User: The target is a MoaD/ThiS family protein from Chloroflexota.

Target sequence: MKIEVNLVAAYKLIAQKGRLTLELPEKSSVHDVIKAVVKTAPALKSHWLEKDGSPSQQLHPFLNGDDVSTLSEGLNTCLETGDSLEFIPPLSGG

Starting nanobody, numbered sequentially: DVQLVESGGGLVQPGGSLRLSCAASGDTSNIFLYGWYRQAPGKQRELVATIIGGDNTAYADSVKGRFTISRDNAKNTVYLQMNSLRPEDTAVYYCNAYSISEGGRLHEYWGQGTLVTVSS

Co-folded model of the target and the binder:
């Protein structure tokens, strides 16, 4: 299945690329996309992943415009072909 | 229902300076991110600078040390101070903003652009 990924603001500059189309297995999750993007753009690793490989708590993805943290499955939310994920850097200082 | 209006573009000689303004109106309280983009003739639109909150800034390598993004919350206005301008900075400059509404919905807004021409 094909997933659109949009990297916003500083992430776009770090990756030197703002838009990615990923080919992923059926029933892949948001978490699987995070891992795939880091594999494609390794400069994002220190921003997106903890030492143990888990996603940073400061990472704030939006699935088709909806904040993933508000979805019942969170980062384990399964995706469908044509879904779009936007990754936005955290607000510093609130 | 946010409107962004850019101003401050014009003709300037190489080495000169310009200050662009982006005035935001409407429901601006939920805006958390502003950006400046530019598009030269025949090129794709590229990110120039971003500001998140009041002071979290980032710049494209091509403008680092010459351009400064800043924000005046009282006026709902974002600025791009452009120093040491070069002919390759010639482009239409666009203001961009992101907001998050109640319910967590992400919205993106664009201005209509302001032309900057750097010519000897």
């Amino acid at each position: 299945m094909k997933i659109e990924v949009n990297l916003v603001a500083a992430y776009k500059l770090i990756a030197q690329k703002g838009r990615l189309t990923l080919e992923l297995p059926e029933k892949s999750s948001v978490h699987d996309v995070i891992k795939a993007v880091v594999k494609t753009a390794p400069a994002l690793k220190s921003h997106w992943l903890e030492k143990d490989g888990s996603p940073s708590q400061q990472l704030h993805p939006f699935l088709n415009g909806d904040d993933v943290s508000t979805l019942s499955e969170g980062l384990n939310t399964c995706l469908e072909t044509g879904d779009s994920l936007e990754f936005i850097p955290p607000l510093s200082g609130g | 229902d946010v409107q962004l209006v850019e101003s401050g573009g014009g003709l300037v000689q190489p080495g000169g300076s310009l200050r662009l303004s982006c005035a935001a109106s409407g429901d601006t309280s939920n805006i958390f991110l502003y950006g400046w983009y530019r598009q030269a003739p025949g090129k794709q639109r590229e990110l120039v600078a971003t500001i998140i909150g009041g002071d979290n800034t980032a710049y494209a390598d091509s403008v680092k040390g010459r351009f400064t993004i800043s924000r005046d919350n009282a006026k709902n206005t974002v600025y791009l101070q452009m120093n040491s301008l070069r002919p390759e900075d010639t482009a239409v400059y666009y203001c961009n903003a992101y907001s998050i509404s109640e319910g967590g919905r992400l919205h993106e807004y664009w201005g209509q652009g302001t032309l900057v021409t750097v010519s000897s």

Advisor: All structures and binding effects here are predicted from modelled interfaces, not measured.

User: The first design makes Phe32Val in CDR1 and Gly104Leu in CDR3. The starting nanobody has no reliable pose, so neither old residue has known contacts. Do these mutations reduce the predicted hold on the target?

Advisor: No, the modelled hold becomes firmer, and this becomes the working design. Val32 packs against target Leu91, while Leu104 rests on target Thr70 and forms a backbone hydrogen bond with target Asp67. Both add nonpolar contact, so either could be responsible.

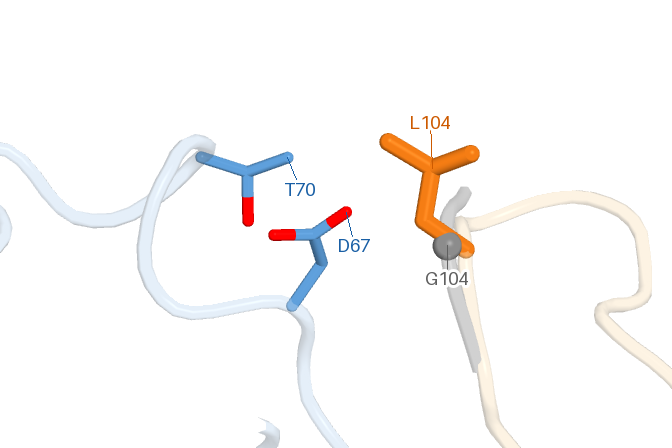
Gly104Leu beside target Asp67 and Thr70, with the old residue gray, the new one orange and the target blue. Only one of the repeated predictions is pictured each time, with dashes for its possible hydrogen bonds; a bond that most other predictions lack is treated as absent in the text.

User: Next come Thr50Val, Arg105Ser and Leu106Tyr. On the target, Thr50 touches Ala9, Arg105 forms a salt bridge with Asp66 and a hydrogen bond to the Asn64 backbone, and Leu106 lies against Phe62, Gly65, Glu86 and Ile88. Which way does predicted binding move?

Advisor: Sharply downward, with no dependable pose, so the working design stays. Serine cannot replace the salt bridge, and tyrosine may be too bulky for leucine's place.

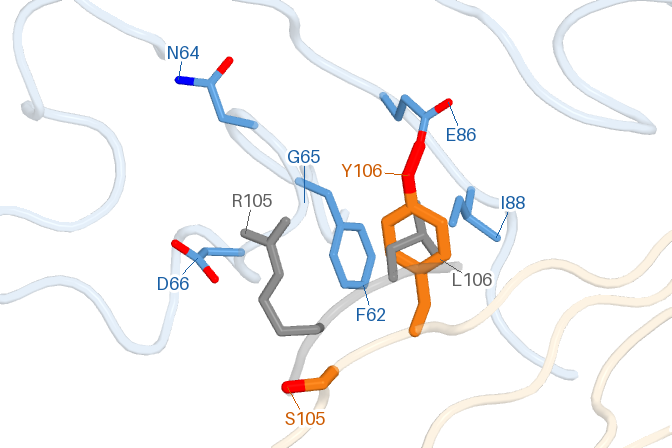
Leu106Tyr and Arg105Ser with target Phe62, Asp66 and Ile88.

User: Take Thr50Gly, Tyr59Glu and Arg105Val. Thr50 and Arg105 sit as before, and Tyr59 in CDR2 grazes target Leu13. Is modelled binding tighter or looser?

Advisor: Far looser, and no clear pose emerges. Glycine has no side chain to offer target Ala9, and valine has no charge for target Asp66. Either loss could matter.

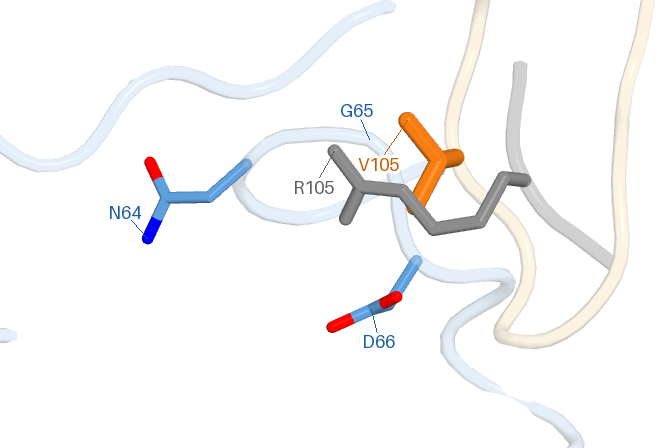
Arg105Val on the earlier pose, near target Asn64, Gly65 and Asp66.

User: Leu33 in CDR1 touches target Val8 and Ala9, and Leu104 meets target Asp67 and Thr70. Do Leu33Ile and Leu104Met disrupt the predicted association?

Advisor: No, they are predicted to promote it, giving a new working design. Ile33 trades target Val8 for Ile88 and Leu91 while keeping Ala9. Met104 retains the backbone bond and adds packing on target Asp67, though binder Ala58 eases off target Ala10. Isoleucine's branching may suit that hydrophobic patch, but neither mutation is tested alone.

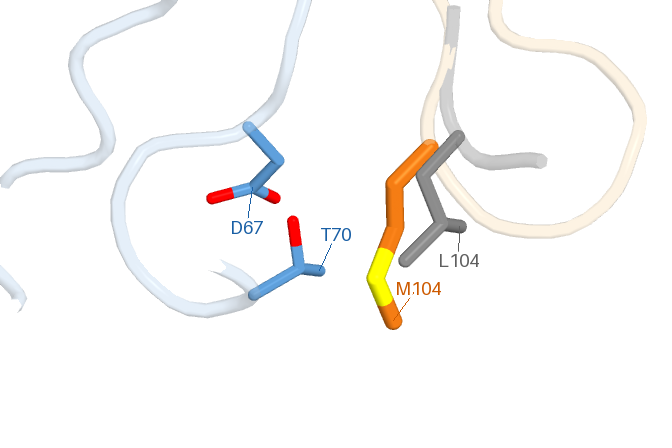
Leu104Met beside target Asp67 and Thr70.

User: Tyr59 skims target Leu13, Ile100 in CDR3 packs on target Phe62, and Arg105 pairs with target Asp66. Do Tyr59Leu, Ile100Trp and Arg105Ser weaken the modelled grip?

Advisor: Yes, the predicted grip is much weaker, and the pose becomes uncertain. The salt bridge is again impossible, and tryptophan may crowd target Phe62.

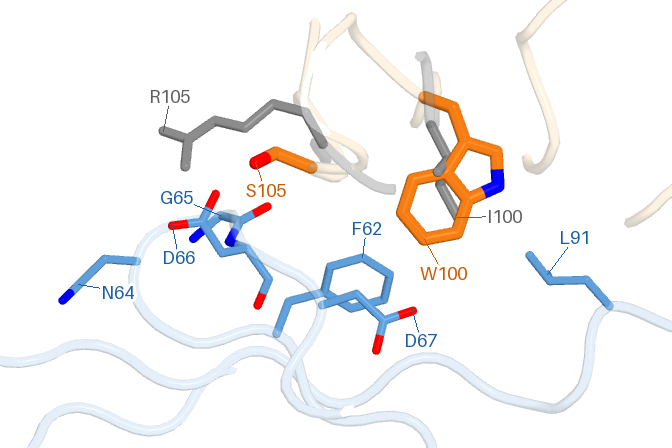
Ile100Trp and Arg105Ser on the earlier pose, near target Phe62 and Asp66.

User: Where do Tyr59Trp, Tyr98Phe and Leu106Val send predicted binding? Tyr59 is still by target Leu13, Tyr98 leans on target Val8, and Leu106 covers target Phe62 and Ile88.

Advisor: Steeply down, without a settled pose. Valine may be too short to span leucine's patch, although the lost hydroxyl at 98 or the larger ring at 59 could also contribute.

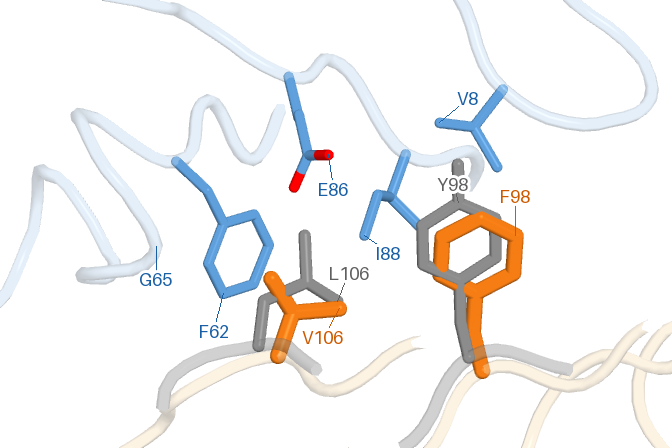
Leu106Val and Tyr98Phe with target Val8, Phe62 and Ile88.

User: Gly53 in CDR2 has no lasting contact, and Met104 lies on target Asp67 and Thr70. Tighter or looser in the model after Gly53Arg and Met104Leu?

Advisor: Neither, really, so the working design is unchanged. Arg53 only brushes target Leu91, Leu104 reproduces methionine's contacts, and binder Ala58 regains target Ala10. Leucine and methionine look interchangeable here, perhaps because the hydrogen bond uses the backbone.

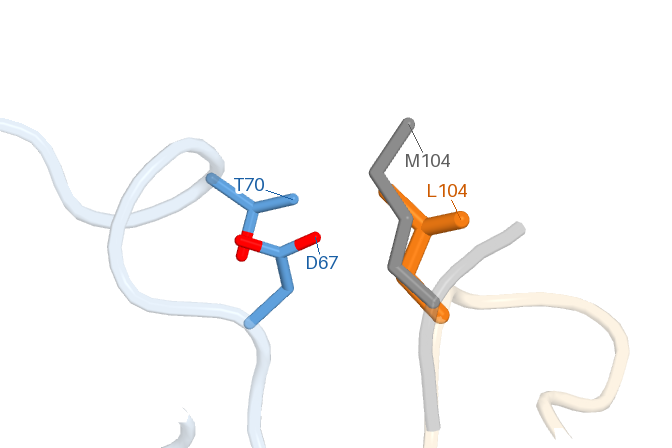
Met104Leu next to target Asp67 and Thr70.

User: Ile33 sits among target Ala9, Ile88 and Leu91, Tyr59 near target Leu13, and Leu106 on target Phe62 and Ile88. Do Ile33Leu, Tyr59Phe and Leu106Ser disturb the computed association?

Advisor: Yes, severely, and the model cannot place the binder with confidence. Leu33 allowed a pose earlier and Phe59 is a modest change, so the likeliest cause is small, polar serine on a largely nonpolar patch.

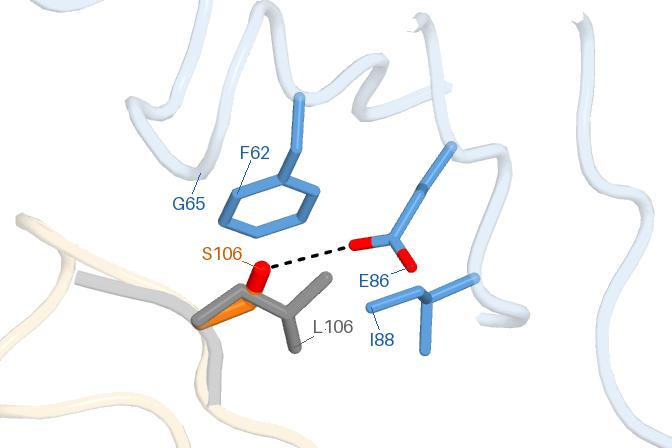
Leu106Ser with target Phe62, Gly65, Glu86 and Ile88.

User: Ala58 in CDR2 lightly touches target Ala10 and Leu13, and Met104 remains on target Asp67 and Thr70. Do Ala58His and Met104Leu reduce the expected hold?

Advisor: Yes, the expected hold drops greatly, with no trustworthy pose. Leu104 is tolerated in other designs, which points to histidine. Its ring may not fit so near the target's helix.

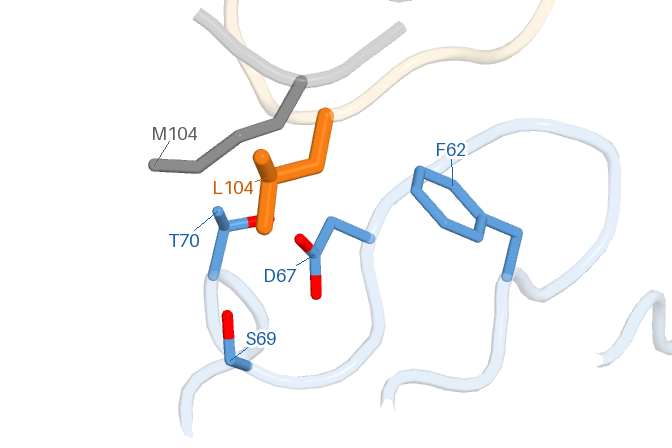
Met104Leu on the earlier pose, near target Asp67, Ser69 and Thr70.

User: Asp55 and Gly103 make no steady contact, while Met104 meets target Asp67 and Thr70. In what direction, if any, do Asp55Gly, Gly103Thr and Met104Leu move predicted binding?

Advisor: Upward, and all three enter the working design. Gly55 and Thr103 make no lasting contact either, Leu104 keeps methionine's partners, and binder Ile52 loses target Pro89. The contacts do not explain the gain, though altered loop flexibility might.

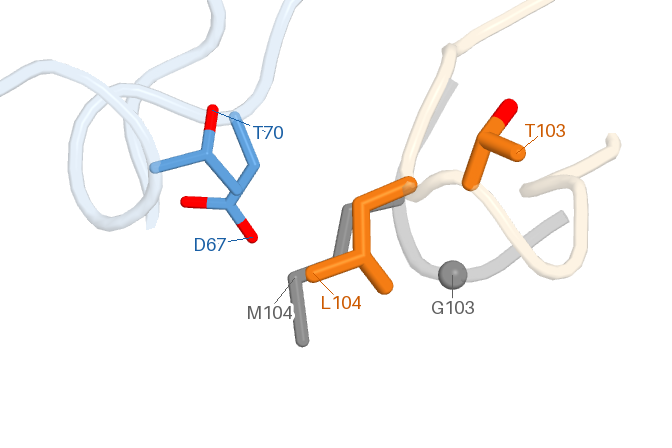
Met104Leu and Gly103Thr near target Asp67 and Thr70.

User: Arg105 lies on target Gly65 and pairs with target Asp66, and Leu106 packs on target Phe62, Glu86 and Ile88. Is computed binding tighter or looser with Arg105Leu and Leu106Tyr?

Advisor: Much looser, leaving no defined pose. Removing the charge while enlarging its neighbor probably unseats CDR3, though the two effects cannot be separated.

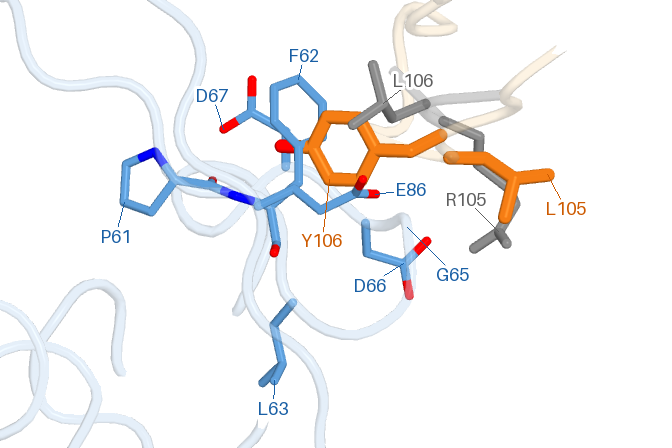
Leu106Tyr and Arg105Leu on the earlier pose, near target Phe62, Asp66 and Glu86.

User: Ser29 and Gly53 lack stable contacts, and Ile100 rests on target Phe62. Do Ser29Asp, Gly53Arg and Ile100Val disrupt the modelled association?

Advisor: No, the modelled association improves, and this is now the working design. Asp29 makes no steady contact, Arg53 skims target Leu91, and Val100 still reaches target Phe62. The smaller valine may fit more easily, but these contacts offer no clear cause.

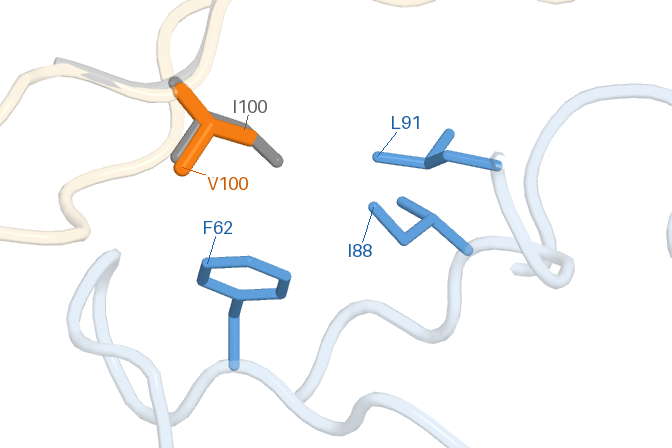
Ile100Val with target Phe62, Ile88 and Leu91.

User: Ile52 in CDR2 packs on target Leu91, and Val100 and Leu106 share target Phe62. Do Ile52Ser, Val100Ile and Leu106Trp lessen the predicted hold?

Advisor: Yes, the predicted hold falls steeply and the pose is unresolved. Ile100 is compatible with earlier poses, so suspicion falls on lost hydrophobic contact at 52 or excess bulk at 106.

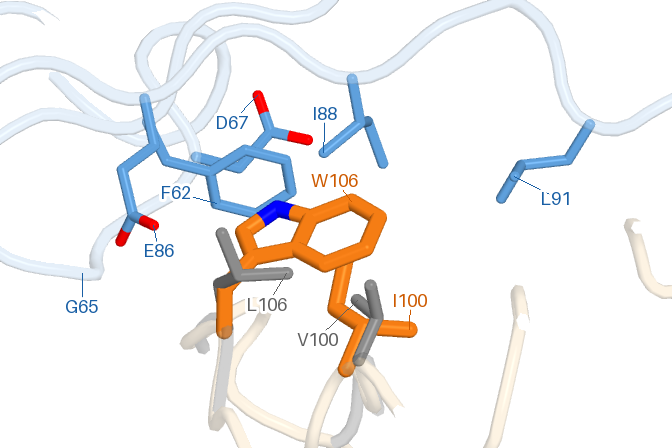
Leu106Trp and Val100Ile on the earlier pose, near target Phe62, Glu86 and Ile88.

User: Ile33 now touches target Ala9, Ile88, Pro89 and Leu91, and Gly54 in CDR2 forms a backbone hydrogen bond with target Leu91. Which way do Ile33Val and Gly54Ala shift computed binding?

Advisor: Far downward. Val33 just grazes target Ala9. Ala54 loses the hydrogen bond and only brushes target Ser92 and Gly93, and binder Ile52 comes off target Leu91. Valine probably underfills the patch, while even alanine's methyl may hinder the backbone's approach.

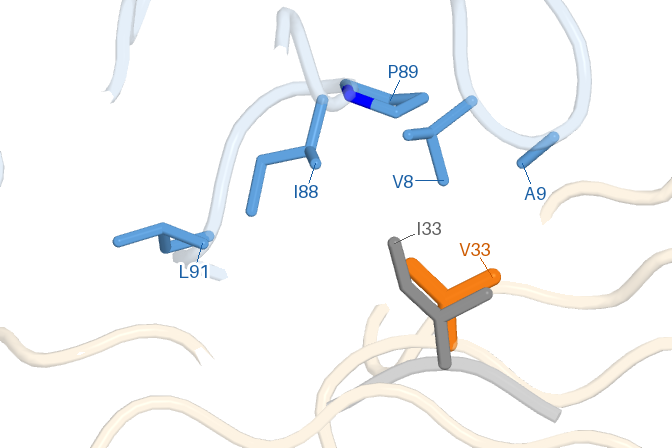
Ile33Val with target Ala9, Ile88, Pro89 and Leu91.

User: With Ile33 and Gly54 making those same contacts, and Arg53 skimming target Leu91, do Ile33Met, Arg53Lys and Gly54Asp tighten or loosen predicted binding?

Advisor: They loosen it greatly in the model. Met33 touches only target Val8 and Ala9, and Lys53 behaves like arginine. Asp54 skims target Leu91 through Gly93 without the hydrogen bond, and binder Ala58 leaves target Ala10. Again, the grip around target Leu91 seems to be what suffers.

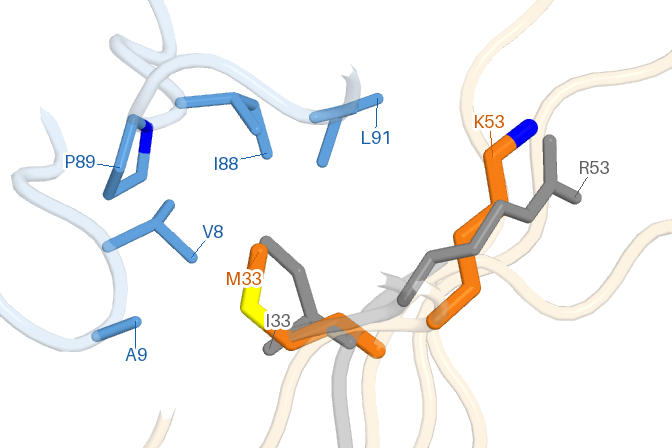
Ile33Met and Arg53Lys with target Val8, Ala9 and Leu91.

User: Gly54 bonds to the backbone of target Leu91, while Val100 and Leu106 rest on target Phe62. Do Gly54Pro, Val100Thr and Leu106Tyr upset the expected association?

Advisor: Yes, the expected association is far poorer, with no convincing pose. Proline restricts the backbone and lacks an amide hydrogen, threonine brings a hydroxyl to a nonpolar contact, and tyrosine adds bulk. Any could be responsible.

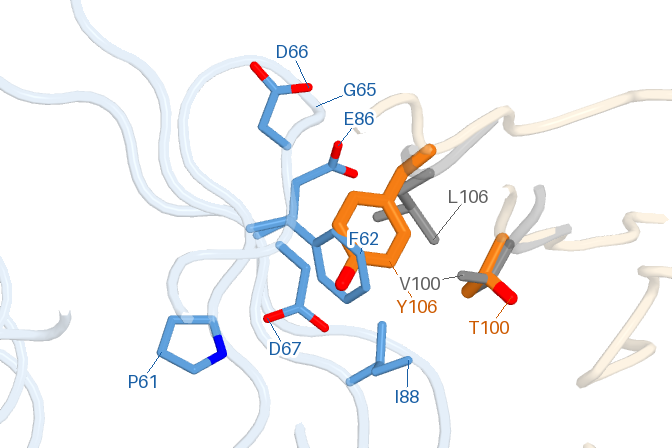
Leu106Tyr and Val100Thr on the earlier pose, near target Phe62, Glu86 and Ile88.

User: Thr50 touches target Ala9, Gly54 bonds to target Leu91, and Leu104 lies on target Asp67 and Thr70. Do Thr50Asp, Gly54Tyr and Leu104Val reduce the modelled hold?

Advisor: Yes, the modelled hold is much reduced, and no reliable pose remains. Aspartate puts charge beside a nonpolar residue, tyrosine may obstruct the backbone pairing, and valine may fall short of target Thr70.

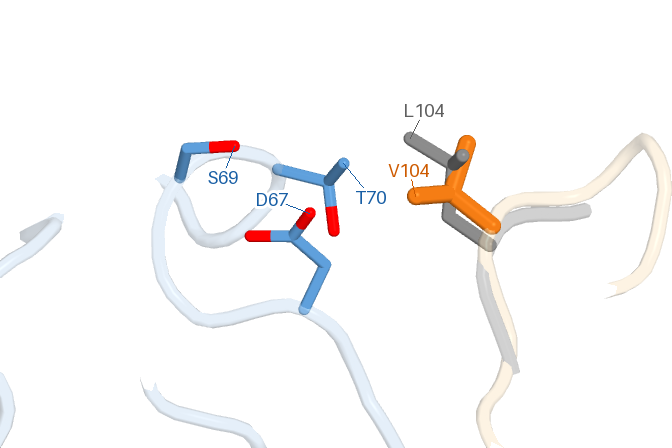
Leu104Val near target Asp67, Ser69 and Thr70.

User: Which design is best overall?

Advisor: The working design, which carries Ser29Asp, Phe32Val, Leu33Ile, Gly53Arg, Asp55Gly, Ile100Val, Gly103Thr and Gly104Leu. It is predicted to bind far better than the start, with a confidently modelled interface.

Final sequence: DVQLVESGGGLVQPGGSLRLSCAASGDTDNIVIYGWYRQAPGKQRELVATIIRGGNTAYADSVKGRFTISRDNAKNTVYLQMNSLRPEDTAVYYCNAYSVSETLRLHEYWGQGTLVTVSS

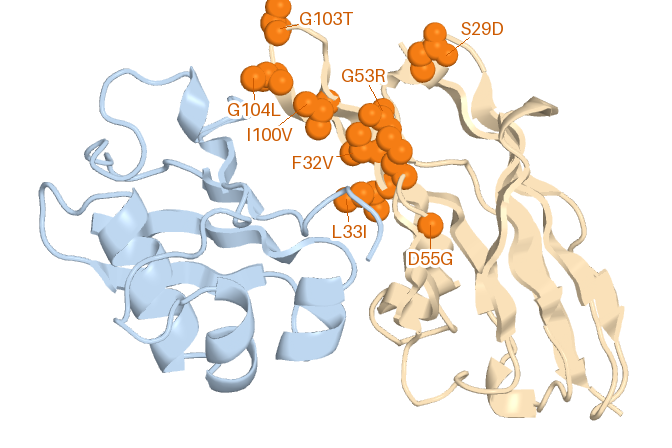
The final complex, with the target pale blue, the binder pale orange and the changed side chains as orange spheres.

User: What does this target want from a binder?

Advisor: The predictions favor compact hydrophobic contacts held in register by backbone hydrogen bonds. Ile33 spans target Ala9, Ile88, Pro89 and Leu91, with Val32, Ile52 and the Gly54 backbone also meeting target Leu91. Small residues, Thr50 and Ala58, suit target Ala9 and Ala10. In the binder's framework, Tyr37 hydrogen-bonds to target Lys12, and Leu47 packs on target Ala9, Lys12 and Leu13.

In CDR3, they favor Tyr98 against target Asn6 and Val8, valine or isoleucine at 100 for target Phe62, and leucine or methionine at 104 for target Thr70. Arg105 supplies positive charge for target Asp66, and Leu106 covers target Phe62, Glu86 and Ile88. The backbones of 104 and 106 pair with target Asp67 and Gly65.

They disfavor a side chain at 54, bulk at 58, losing the charge at 105, and replacing Ile33, Thr50 or Leu106. Designs altering Tyr59 also fare poorly, despite its faint contact. Because the mutations always come in groups, each single-position preference remains an inference.